# Reading a Nanobody Interface, Mutation by Mutation

## The starting design

The target is a response regulatory domain-containing protein from Desulfovibrio, a member of a family that bacteria widely use to relay signals. The binder is a nanobody, a single antibody domain that usually meets its target through three loops, CDR1, CDR2 and CDR3, carried on a framework. Residues are numbered sequentially along each chain.

Target sequence: MLLIANKATQSPDDQNQNPEAPMQKHILLVDSDAESLNRMSQVLRQSNYQVSVASSCDESLHLVNNCKPDCIIFDVELQGTSGTILYSRLRRNSQTRDIPAIVCTNVGPRPVCFGTGVPVLSKNCPGDVLLGAVSAAVAC

Starting binder sequence: EVQLVESGGGVVQPGGSLRLSCVASRISVRERGMAWYRQTPGNQRDWLATILDNGRTIYADSVKGRFTVSRDNAKNTVYLQMNSLRPEDTALYYCRDRQDGYWGQGTLVTVSS

This is the structural model for those sequences.
């Protein structure tokens, strides 16, 4: 048997993939509520997004600086601080200020500190509404 | 079915050390970020430390310098080395995968004089 060839073996990197294949987009979900995280993570993962989860502002800031996600989705209510503080810190850092952001929260409709282009969704929104917002955010 | 199983908890005196383990099944710790949290009764789980898929580690300020997260890819296991333990470190400790958010069952650490 010849194997080799076709050999899977040899050229691991160059046979690995089409260089023009799109890379999987990475979404960071930030929410202290485990049920919301599990639901949103499953919806996004089923649509072929890479998902990382975080539950606090501190954790999220460290992840963003180390992973550079393509989009961040966050709740206004976070343990230990507010999502408005997370957003403000992201926008003050030149390396993170351009990361698209989506607010997903059930806290009242007054997040006046967010930019006019930041979508605000209910945590109970249908999965296709979430996916539509994410798709629009990562396409830009 | 994905499972994360923590172990290594126990009773230790202040200033002591413990190493916690989290063995994963049906997911790979090599390919994922993994994190440690702890919980006291009546409170939400507090983030402590993360090891990223590229091997970098990050820590909450409350444990930086005392706790070290590491992994053993051959055993599909993540560790939390806890040194200079304090009574405030008494809690139920959980590991969690950072991509799908699965939780383990927890292992209890008690630091008491």
């Amino acid at each position: 048997m010849l194997l080799i060839a076709n050999k899977a073996t040899q050229s691991p990197d160059d046979q690995n993939q089409n260089p023009e294949a799109p890379m999987q987009k990475h979404i960071l979900l930030v929410d202290s509520d485990a049920e919301s995280l599990n639901r949103m993570s499953q919806v996004l993962r089923q649509s072929n997004y890479q998902v990382s989860v975080a539950s606090s502002c501190d954790e999220s800031l460290h992840l963003v600086n180390n992973c550079k996600p393509d989009c961040i989705i966050f709740d206004v209510e976070l343990q230990g601080t507010s999502g408005t503080i997370l957003y403000s810190r992201l926008r003050r850092n030149s390396q993170t200020r351009d990361i698209p952001a989506i607010v997903c929260t059930n806290v009242g409709p007054r997040p006046v500190c967010f930019g006019t282009g930041v979508p605000v969704l209910s945590k109970n929104c249908p999965g296709d509404v979430l996916l539509g917002a994410v798709s629009a955010a990562v396409a830009c | 079915e994905v499972q994360l199983v923590e172990s290594g908890g126990g009773v230790v005196q202040p200033g002591g050390s413990l190493r916690l383990s989290c063995v994963a099944s049906r997911i790979s710790v090599r390919e994922r970020g993994m994190a440690w949290y702890r919980q006291t009764p009546g409170n939400q789980r507090d983030w402590l430390a993360t090891i990223l898929d590229n091997g970098r580690t990050i820590y909450a300020d409350s444990v930086k310098g005392r706790f070290t997260v590491s992994r053993d890819n051959a055993k599909n296991t993540v560790y939390l080395q806890m040194n200079s333990l304090r009574p405030e470190d008494t809690a139920l400790y959980y590991c969690r995968d950072r991509q799908d958010g699965y939780w383990g069952q927890g292992t209890l650490v008690t630091v008491s004089s």

How does the starting design sit on the target? The model gives no placement that can be trusted, so no starting contact can be named. Nothing here was measured in a laboratory: the structures and the binding effects are all computational predictions.

Each mutant below is built from the best design so far and compared with it.

## Alanine 35 to phenylalanine

What happens when the small Ala35 of the binder, in CDR1, becomes a large aromatic residue?

Prediction: the mutation is expected to hurt, so the starting design remains the best design so far. Neither version settles into a reliable placement, and the contacts therefore cannot explain the result. Phenylalanine is much bulkier than alanine, so crowding is possible, but that is only an inference.

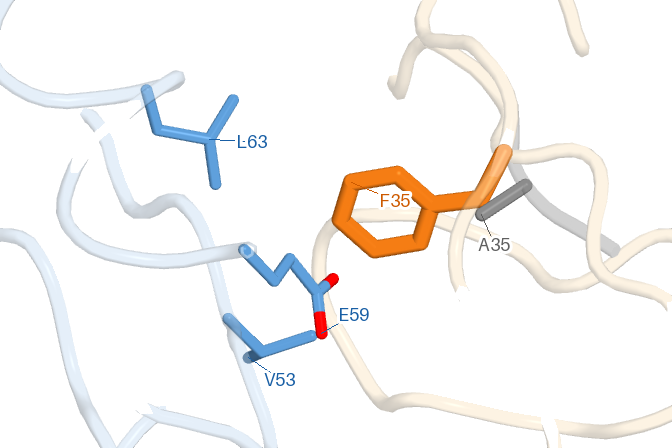
Close-up of alanine 35 to phenylalanine, with the old side chain gray, the new one orange, and target residues Val53, Glu59 and Leu63 blue. Each close-up shows one of several predicted models, with close polar atoms joined by dashes; the text goes by what most predictions agree on, which may be fewer bonds.

## Arginine 56 to glutamate, with aspartate 100 to tyrosine

What if two loops change together, CDR2 swapping a positive charge for a negative one and CDR3 swapping a negative charge for an aromatic ring?

Prediction: the modelled interaction gets stronger, and this double mutant becomes the best design so far. The binder now has a readable placement. Its Glu56 hydrogen-bonds to target Asn66, and its Tyr100 lies against target Asn38. Tyrosine offers a broad surface that aspartate lacks, which may help, but the two mutations arrive together and the gain cannot be divided between them.

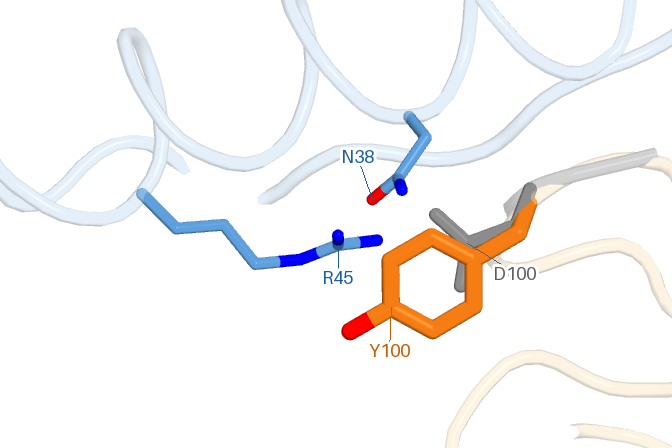
Close-up of aspartate 100 to tyrosine, the old binder laid onto the new pose, with target residues Asn38 and Arg45.

## Glycine 101 to alanine

What does a single added methyl group do at binder position 101, in CDR3?

Prediction: the modelled interface improves, and the mutant is carried forward as the best design so far. Gly101 only grazes target Ala34 and Val53. Ala101 rests against Ala34 and Leu37, and its backbone hydrogen-bonds to Asn38. The whole binder also shifts: Arg96 gains a salt bridge with target Glu59 and Gln99 a hydrogen bond to target Arg45, while Trp47 gives up its contact with Asp58. The small nonpolar side chain probably suits Leu37, though the shift makes its own share hard to judge.

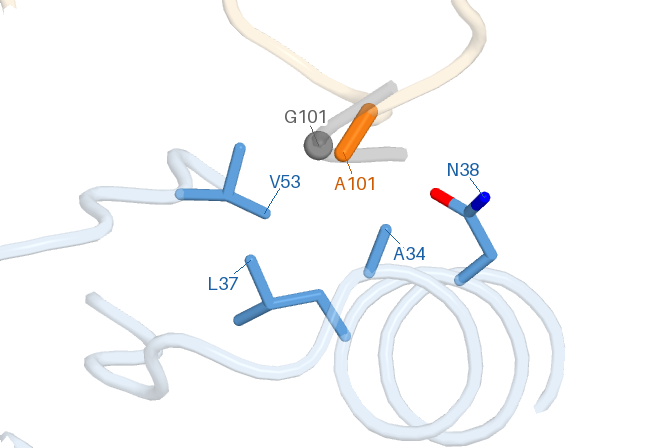
Close-up of glycine 101 to alanine, with target residues Ala34, Leu37, Asn38 and Val53.

## Arginine 98 to asparagine

What if the long, charged Arg98 of the binder, in CDR3, gives way to a shorter, neutral, polar residue?

Prediction: predicted affinity is far higher, and this mutant becomes the best design so far. The contact at position 98 itself is unchanged, a backbone-to-backbone hydrogen bond with target Val53. The gains lie elsewhere: binder Tyr37, in the framework, now rests on target Ser55 and hydrogen-bonds to the backbone of Ser55 and Ser56. Some contacts are lost, including that of Tyr100 with Asn38. A plausible inference is that the smaller side chain lets the binder settle closer here.

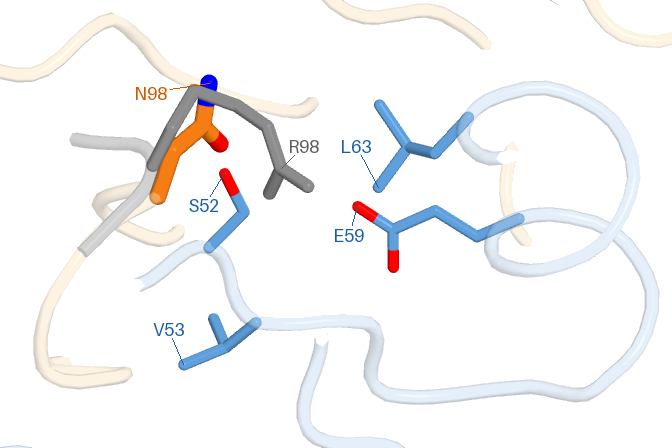
Close-up of arginine 98 to asparagine, with target residues Ser52, Val53, Glu59 and Leu63.

## Isoleucine 58 to alanine

How much does the side chain of binder Ile58, in CDR2, contribute?

Prediction: the modelled interaction gets weaker, and the best design so far stays in place. Ile58 nestles against target His62, Leu63 and Asn66. Ala58 keeps only faint contact with His62 and Asn66, and the neighboring hydrogen bond from Glu56 to Asn66 disappears too. The likely reason is lost nonpolar surface, since alanine is too small to cover the same patch.

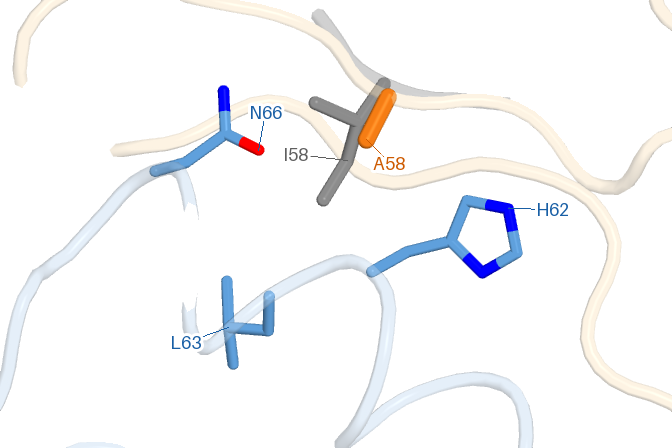
Close-up of isoleucine 58 to alanine, with target residues His62, Leu63 and Asn66.

## Arginine 96 to tyrosine

Can an aromatic residue stand in for the positively charged Arg96 at the base of the binder's CDR3?

Prediction: the modelled interface deteriorates badly, so the mutant is set aside. Arg96 touches target Val53, hydrogen-bonds to that residue's backbone and to Ser55, and forms a salt bridge with Glu59. Tyr96 keeps the Ser55 hydrogen bond and leans on Ala54 and Ser55, but its other links are gone. Binder Thr50 and Asn98 pick up hydrogen bonds to Glu59, evidently without making up the loss. Tyrosine carries no positive charge to pair with Glu59, which probably matters.

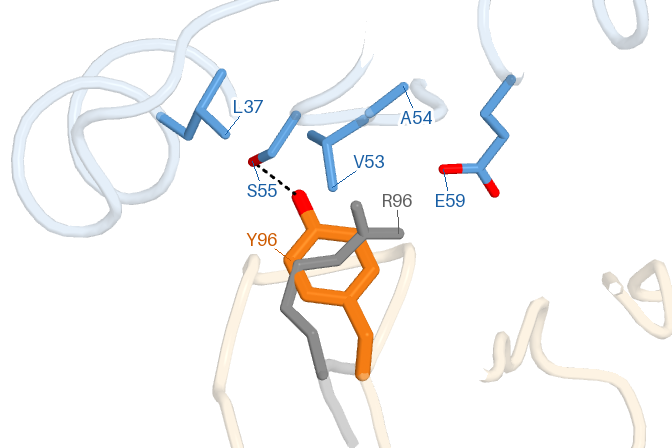
Close-up of arginine 96 to tyrosine, with target residues Leu37, Val53, Ala54, Ser55 and Glu59.

## Tyrosine 59 to glutamate

What if binder Tyr59, late in CDR2, trades its ring for a negative charge?

Prediction: predicted affinity is essentially unchanged, and the best design so far is kept. Both residues make only slight contact with target His62. Elsewhere, the backbone of binder Arg45 gains a hydrogen bond to target Gln79, while Arg96 loses its contact with Val53. With so little touching the target at position 59, a muted effect is unsurprising.

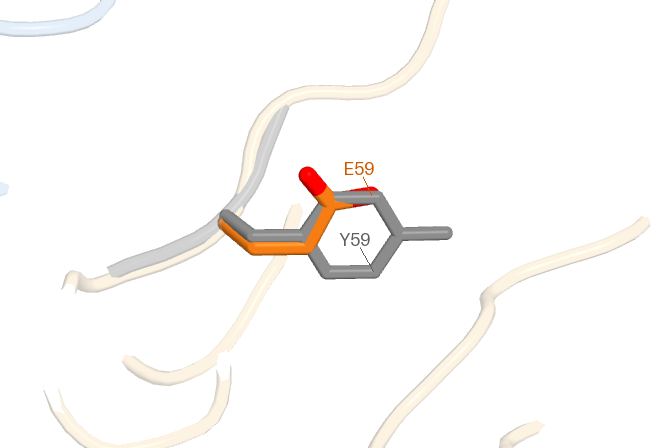
Close-up of tyrosine 59 to glutamate, where no target residue is close enough to be drawn.

## Tyrosine 102 to aspartate

What follows when binder Tyr102, near the end of CDR3, becomes small and negatively charged?

Prediction: the mutation is expected to hurt severely, and it is not kept. Tyr102 lightly touches target Asn38 and Gln42; Asp102 reaches only Asn38, just as lightly. Binder Tyr37 also loses its contact and side-chain hydrogen bond with Ser56. These modest changes do not fully account for so large a drop. The lost aromatic ring may matter to the loop itself, but the contacts cannot show that.

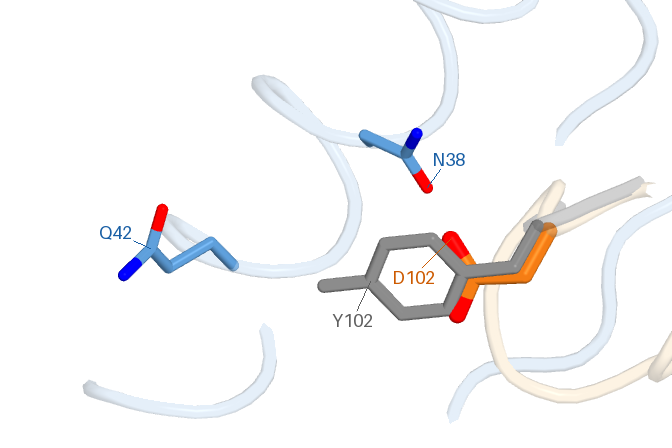
Close-up of tyrosine 102 to aspartate, with target residues Asn38 and Gln42.

## Isoleucine 58 to tyrosine, with tyrosine 102 to threonine

What if CDR2 gains an aromatic ring at position 58 while CDR3 loses one at position 102?

Prediction: the modelled interaction gets much weaker, and the best design so far stands. Tyr58 still covers target His62 and Asn66 and adds a hydrogen bond to Asn66, but it gives up Leu63. Thr102 holds no lasting contact with the target. Tyr37 again loses Ser56, and Glu56 loses its hydrogen bond to Asn66. Because the mutations come as a pair, neither can be given the blame.

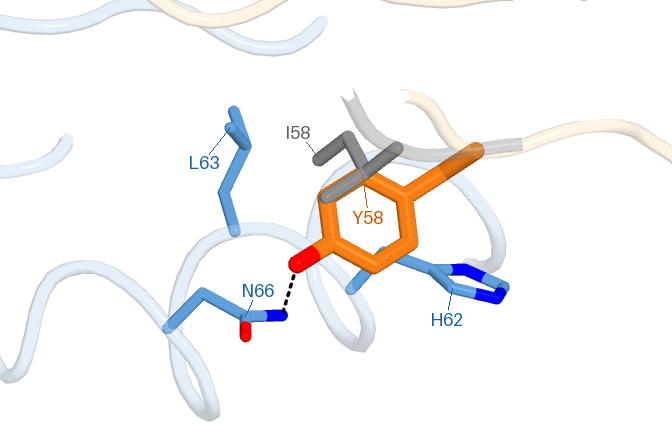
Close-up of isoleucine 58 to tyrosine, with target residues His62, Leu63 and Asn66.

## Asparagine 98 to tyrosine

Does binder position 98, in CDR3, accept a large aromatic residue?

Prediction: predicted affinity is far lower, and the mutant is dropped. Asn98 shares a backbone-to-backbone hydrogen bond with target Val53; with Tyr98 the model no longer finds a dependable placement, so no contact can be claimed. The simplest inference is size: tyrosine is much larger than asparagine and may not fit.

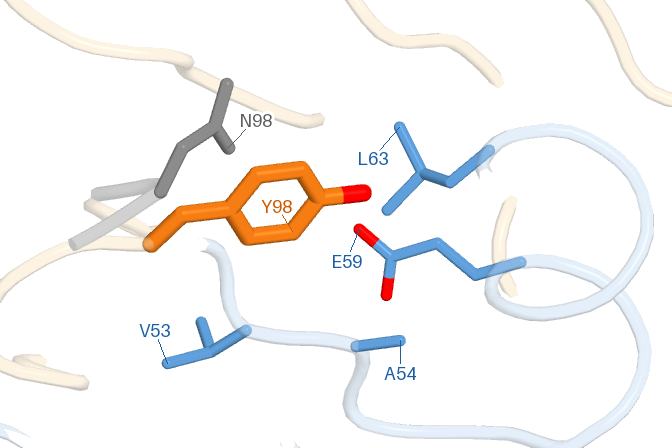
Close-up of asparagine 98 to tyrosine, the mutant laid onto the earlier design's pose, with target residues Val53, Ala54, Glu59 and Leu63.

## Asparagine 98 to glycine, with glutamine 99 to tyrosine

What if position 98 loses its side chain altogether while its neighbor in CDR3 gains a ring?

Prediction: the modelled interface deteriorates sharply, leaving the best design so far unchanged. Before the change, Asn98 pairs with Val53 through the backbone, while Gln99 hydrogen-bonds to target Ser41 through its backbone and to target Arg45. Afterward, the placement can no longer be trusted. Glycine could loosen the loop and tyrosine could crowd it, but the pair does not reveal which matters.

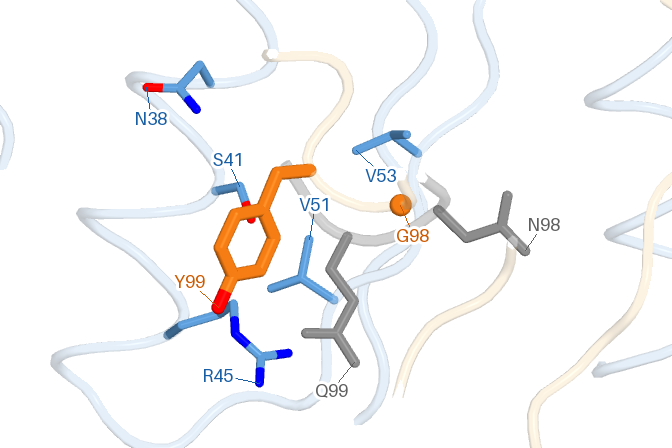
Close-up of glutamine 99 to tyrosine and asparagine 98 to glycine, the mutant laid onto the earlier design's pose, with target residues Asn38, Ser41, Arg45, Val51 and Val53.

## Glutamine 99 to aspartate

What does a negative charge do at binder position 99?

Prediction: the modelled interaction holds about level, and the mutant is not adopted. Asp99 keeps the backbone hydrogen bond to Ser41 and replaces the Arg45 hydrogen bond with a salt bridge, as opposite charges allow. Meanwhile, binder Tyr100 loses its own hydrogen bond to Arg45, and Arg96 loses its contact with Val53. Gains and losses may roughly cancel.

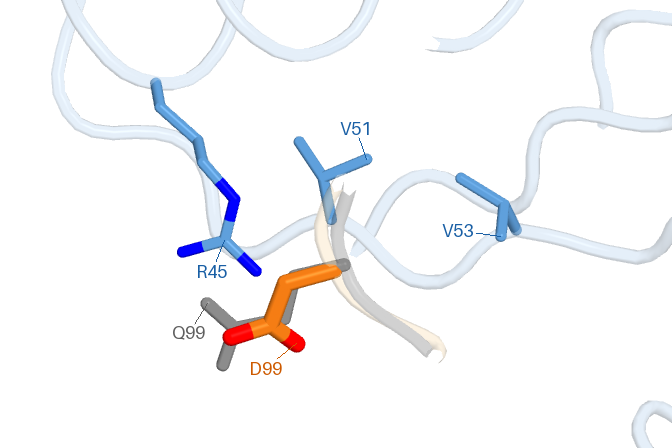
Close-up of glutamine 99 to aspartate, with target residues Arg45, Val51 and Val53.

## Arginine 96 to lysine, with tyrosine 100 to proline

What if Arg96 keeps its positive charge as lysine while Tyr100 becomes proline?

Prediction: the double mutation is expected to hurt greatly, and the best design so far remains. Lys96 retains only the hydrogen bond to Ser55, without the Glu59 salt bridge. Tyr100 had covered target Ser41, Gln42 and Arg45, with hydrogen bonds to Arg45 and, through its backbone, to Asn38; Pro100 merely rests on Asn38. Both positions lose contacts, so the damage cannot be assigned to one.

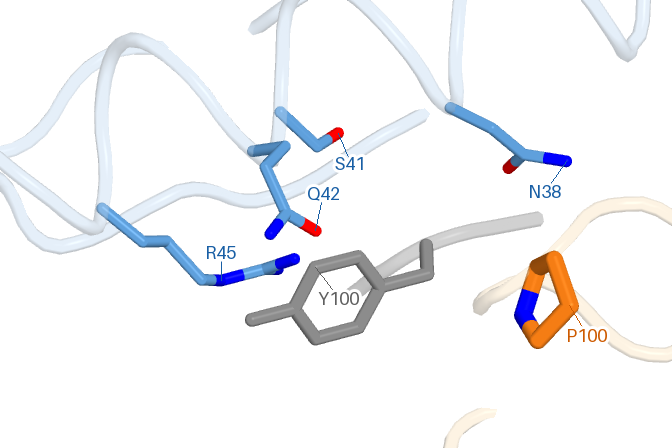
Close-up of tyrosine 100 to proline, with target residues Asn38, Ser41, Gln42 and Arg45.

## Arginine 96 to leucine

Would a purely nonpolar side chain serve at binder position 96?

Prediction: the modelled interaction becomes far weaker, and the mutant is rejected. The links from Arg96 to Val53, Ser55 and Glu59 can no longer be seen, because the model loses its reliable placement. Leucine can neither pair with the charge of Glu59 nor hydrogen-bond through its side chain, which probably explains much of the fall.

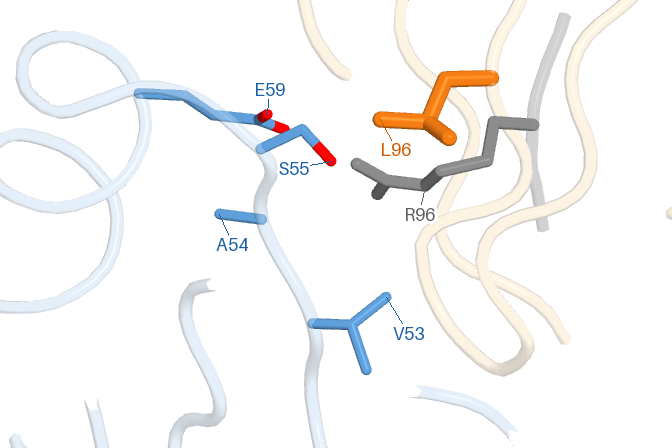
Close-up of arginine 96 to leucine, with target residues Val53, Ala54, Ser55 and Glu59.

## Tyrosine 59 to glutamine

What does a neutral, polar residue do at binder position 59?

Prediction: predicted affinity barely moves, and the best design so far is retained. Gln59 brushes His62 as lightly as Tyr59 does. The backbone of binder Arg45 gains a hydrogen bond to Gln79, while binder Gln44 loses one to the backbone of Gly80. The position appears too peripheral for its polarity to count for much.

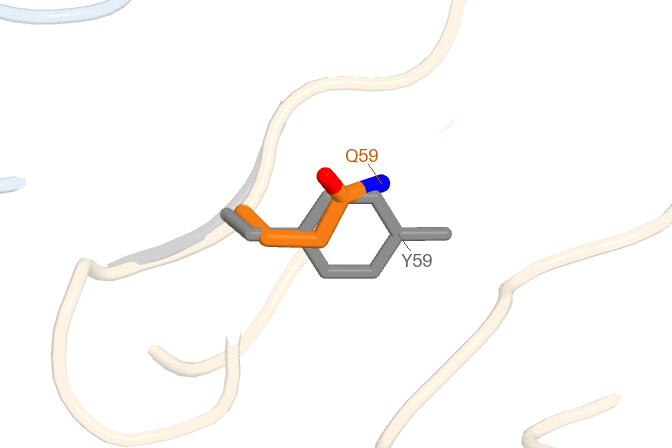
Close-up of tyrosine 59 to glutamine, where no target residue is close enough to be drawn.

## Tyrosine 59 to leucine

And a nonpolar residue at the same place?

Prediction: the modelled interface stays much the same, so nothing is carried forward. Leu59 makes the same faint contact with His62, although nearby Ile58 loses its hold on Leu63. Extra nonpolar character seems to find little to grip here.

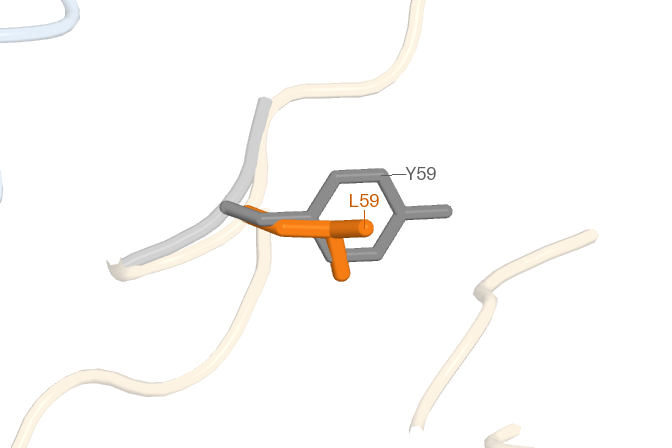
Close-up of tyrosine 59 to leucine, where no target residue is close enough to be drawn.

## Glutamate 56 to serine

Does binder position 56, in CDR2, need its long, charged side chain?

Prediction: the modelled interaction is roughly as strong as before, and the best design so far keeps its glutamate. Ser56 has no lasting contact with the target, so the hydrogen bond to Asn66 is gone, and Arg96 also loses its contact with Val53. That hydrogen bond seems to add little, perhaps because it lies at the edge.

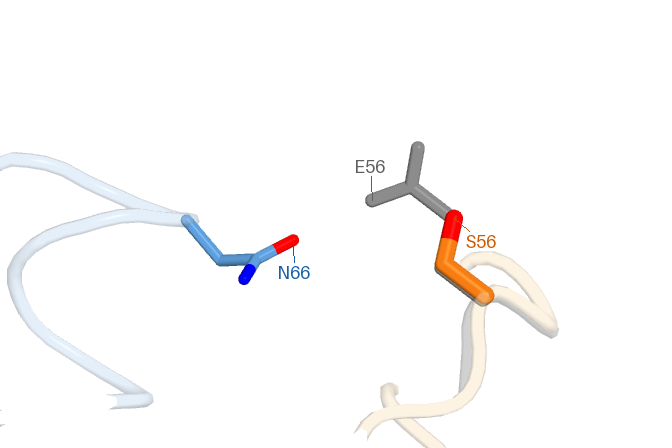
Close-up of glutamate 56 to serine, with target residue Asn66.

## The design that comes out best

The overall best is the mutant made by arginine 98 to asparagine. It also carries glutamate 56, tyrosine 100 and alanine 101, and its predicted affinity is far higher than that of the starting design.

Final binder sequence: EVQLVESGGGVVQPGGSLRLSCVASRISVRERGMAWYRQTPGNQRDWLATILDNGETIYADSVKGRFTVSRDNAKNTVYLQMNSLRPEDTALYYCRDNQYAYWGQGTLVTVSS

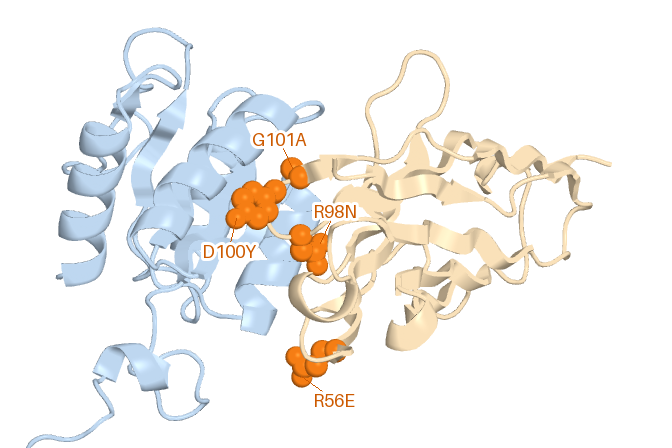
The whole final complex, with the target pale blue, the binder pale orange, and the side chains that differ from the start shown as orange spheres.

## What this target wants from a binder

The predictions favor a binder whose CDR3 does most of the work. Position 96 wants arginine, which reaches Val53, Ser55 and the negative charge of Glu59; tyrosine and leucine both fare far worse, and lysine fails in a pair that leaves its own part unclear. Position 98 favors asparagine over arginine or tyrosine. Glycine there is unproven, having been tried only alongside another mutation.

Tyrosine at 100 covers Ser41, Gln42 and Arg45, though it was only ever changed together with another residue. Alanine at 101 suits the nonpolar surface of Leu37. Tyrosine at 102 is worth keeping despite its slight contact, since aspartate there is strongly disfavored. Position 99 accepts glutamine or aspartate, both able to engage Arg45.

In CDR2, position 58 wants a nonpolar side chain large enough to cover His62, Leu63 and Asn66: isoleucine beats alanine, while tyrosine remains unresolved. Positions 56 and 59 are forgiving, so they offer room for change but little expected gain. From the framework, Tyr37 and Trp47 support the modelled interface around Ser55, Ser56 and Glu59, although neither was tested by mutation.

What to avoid, then, is removing the arginine at 96, putting bulk at 98, or shrinking the side chain at 58.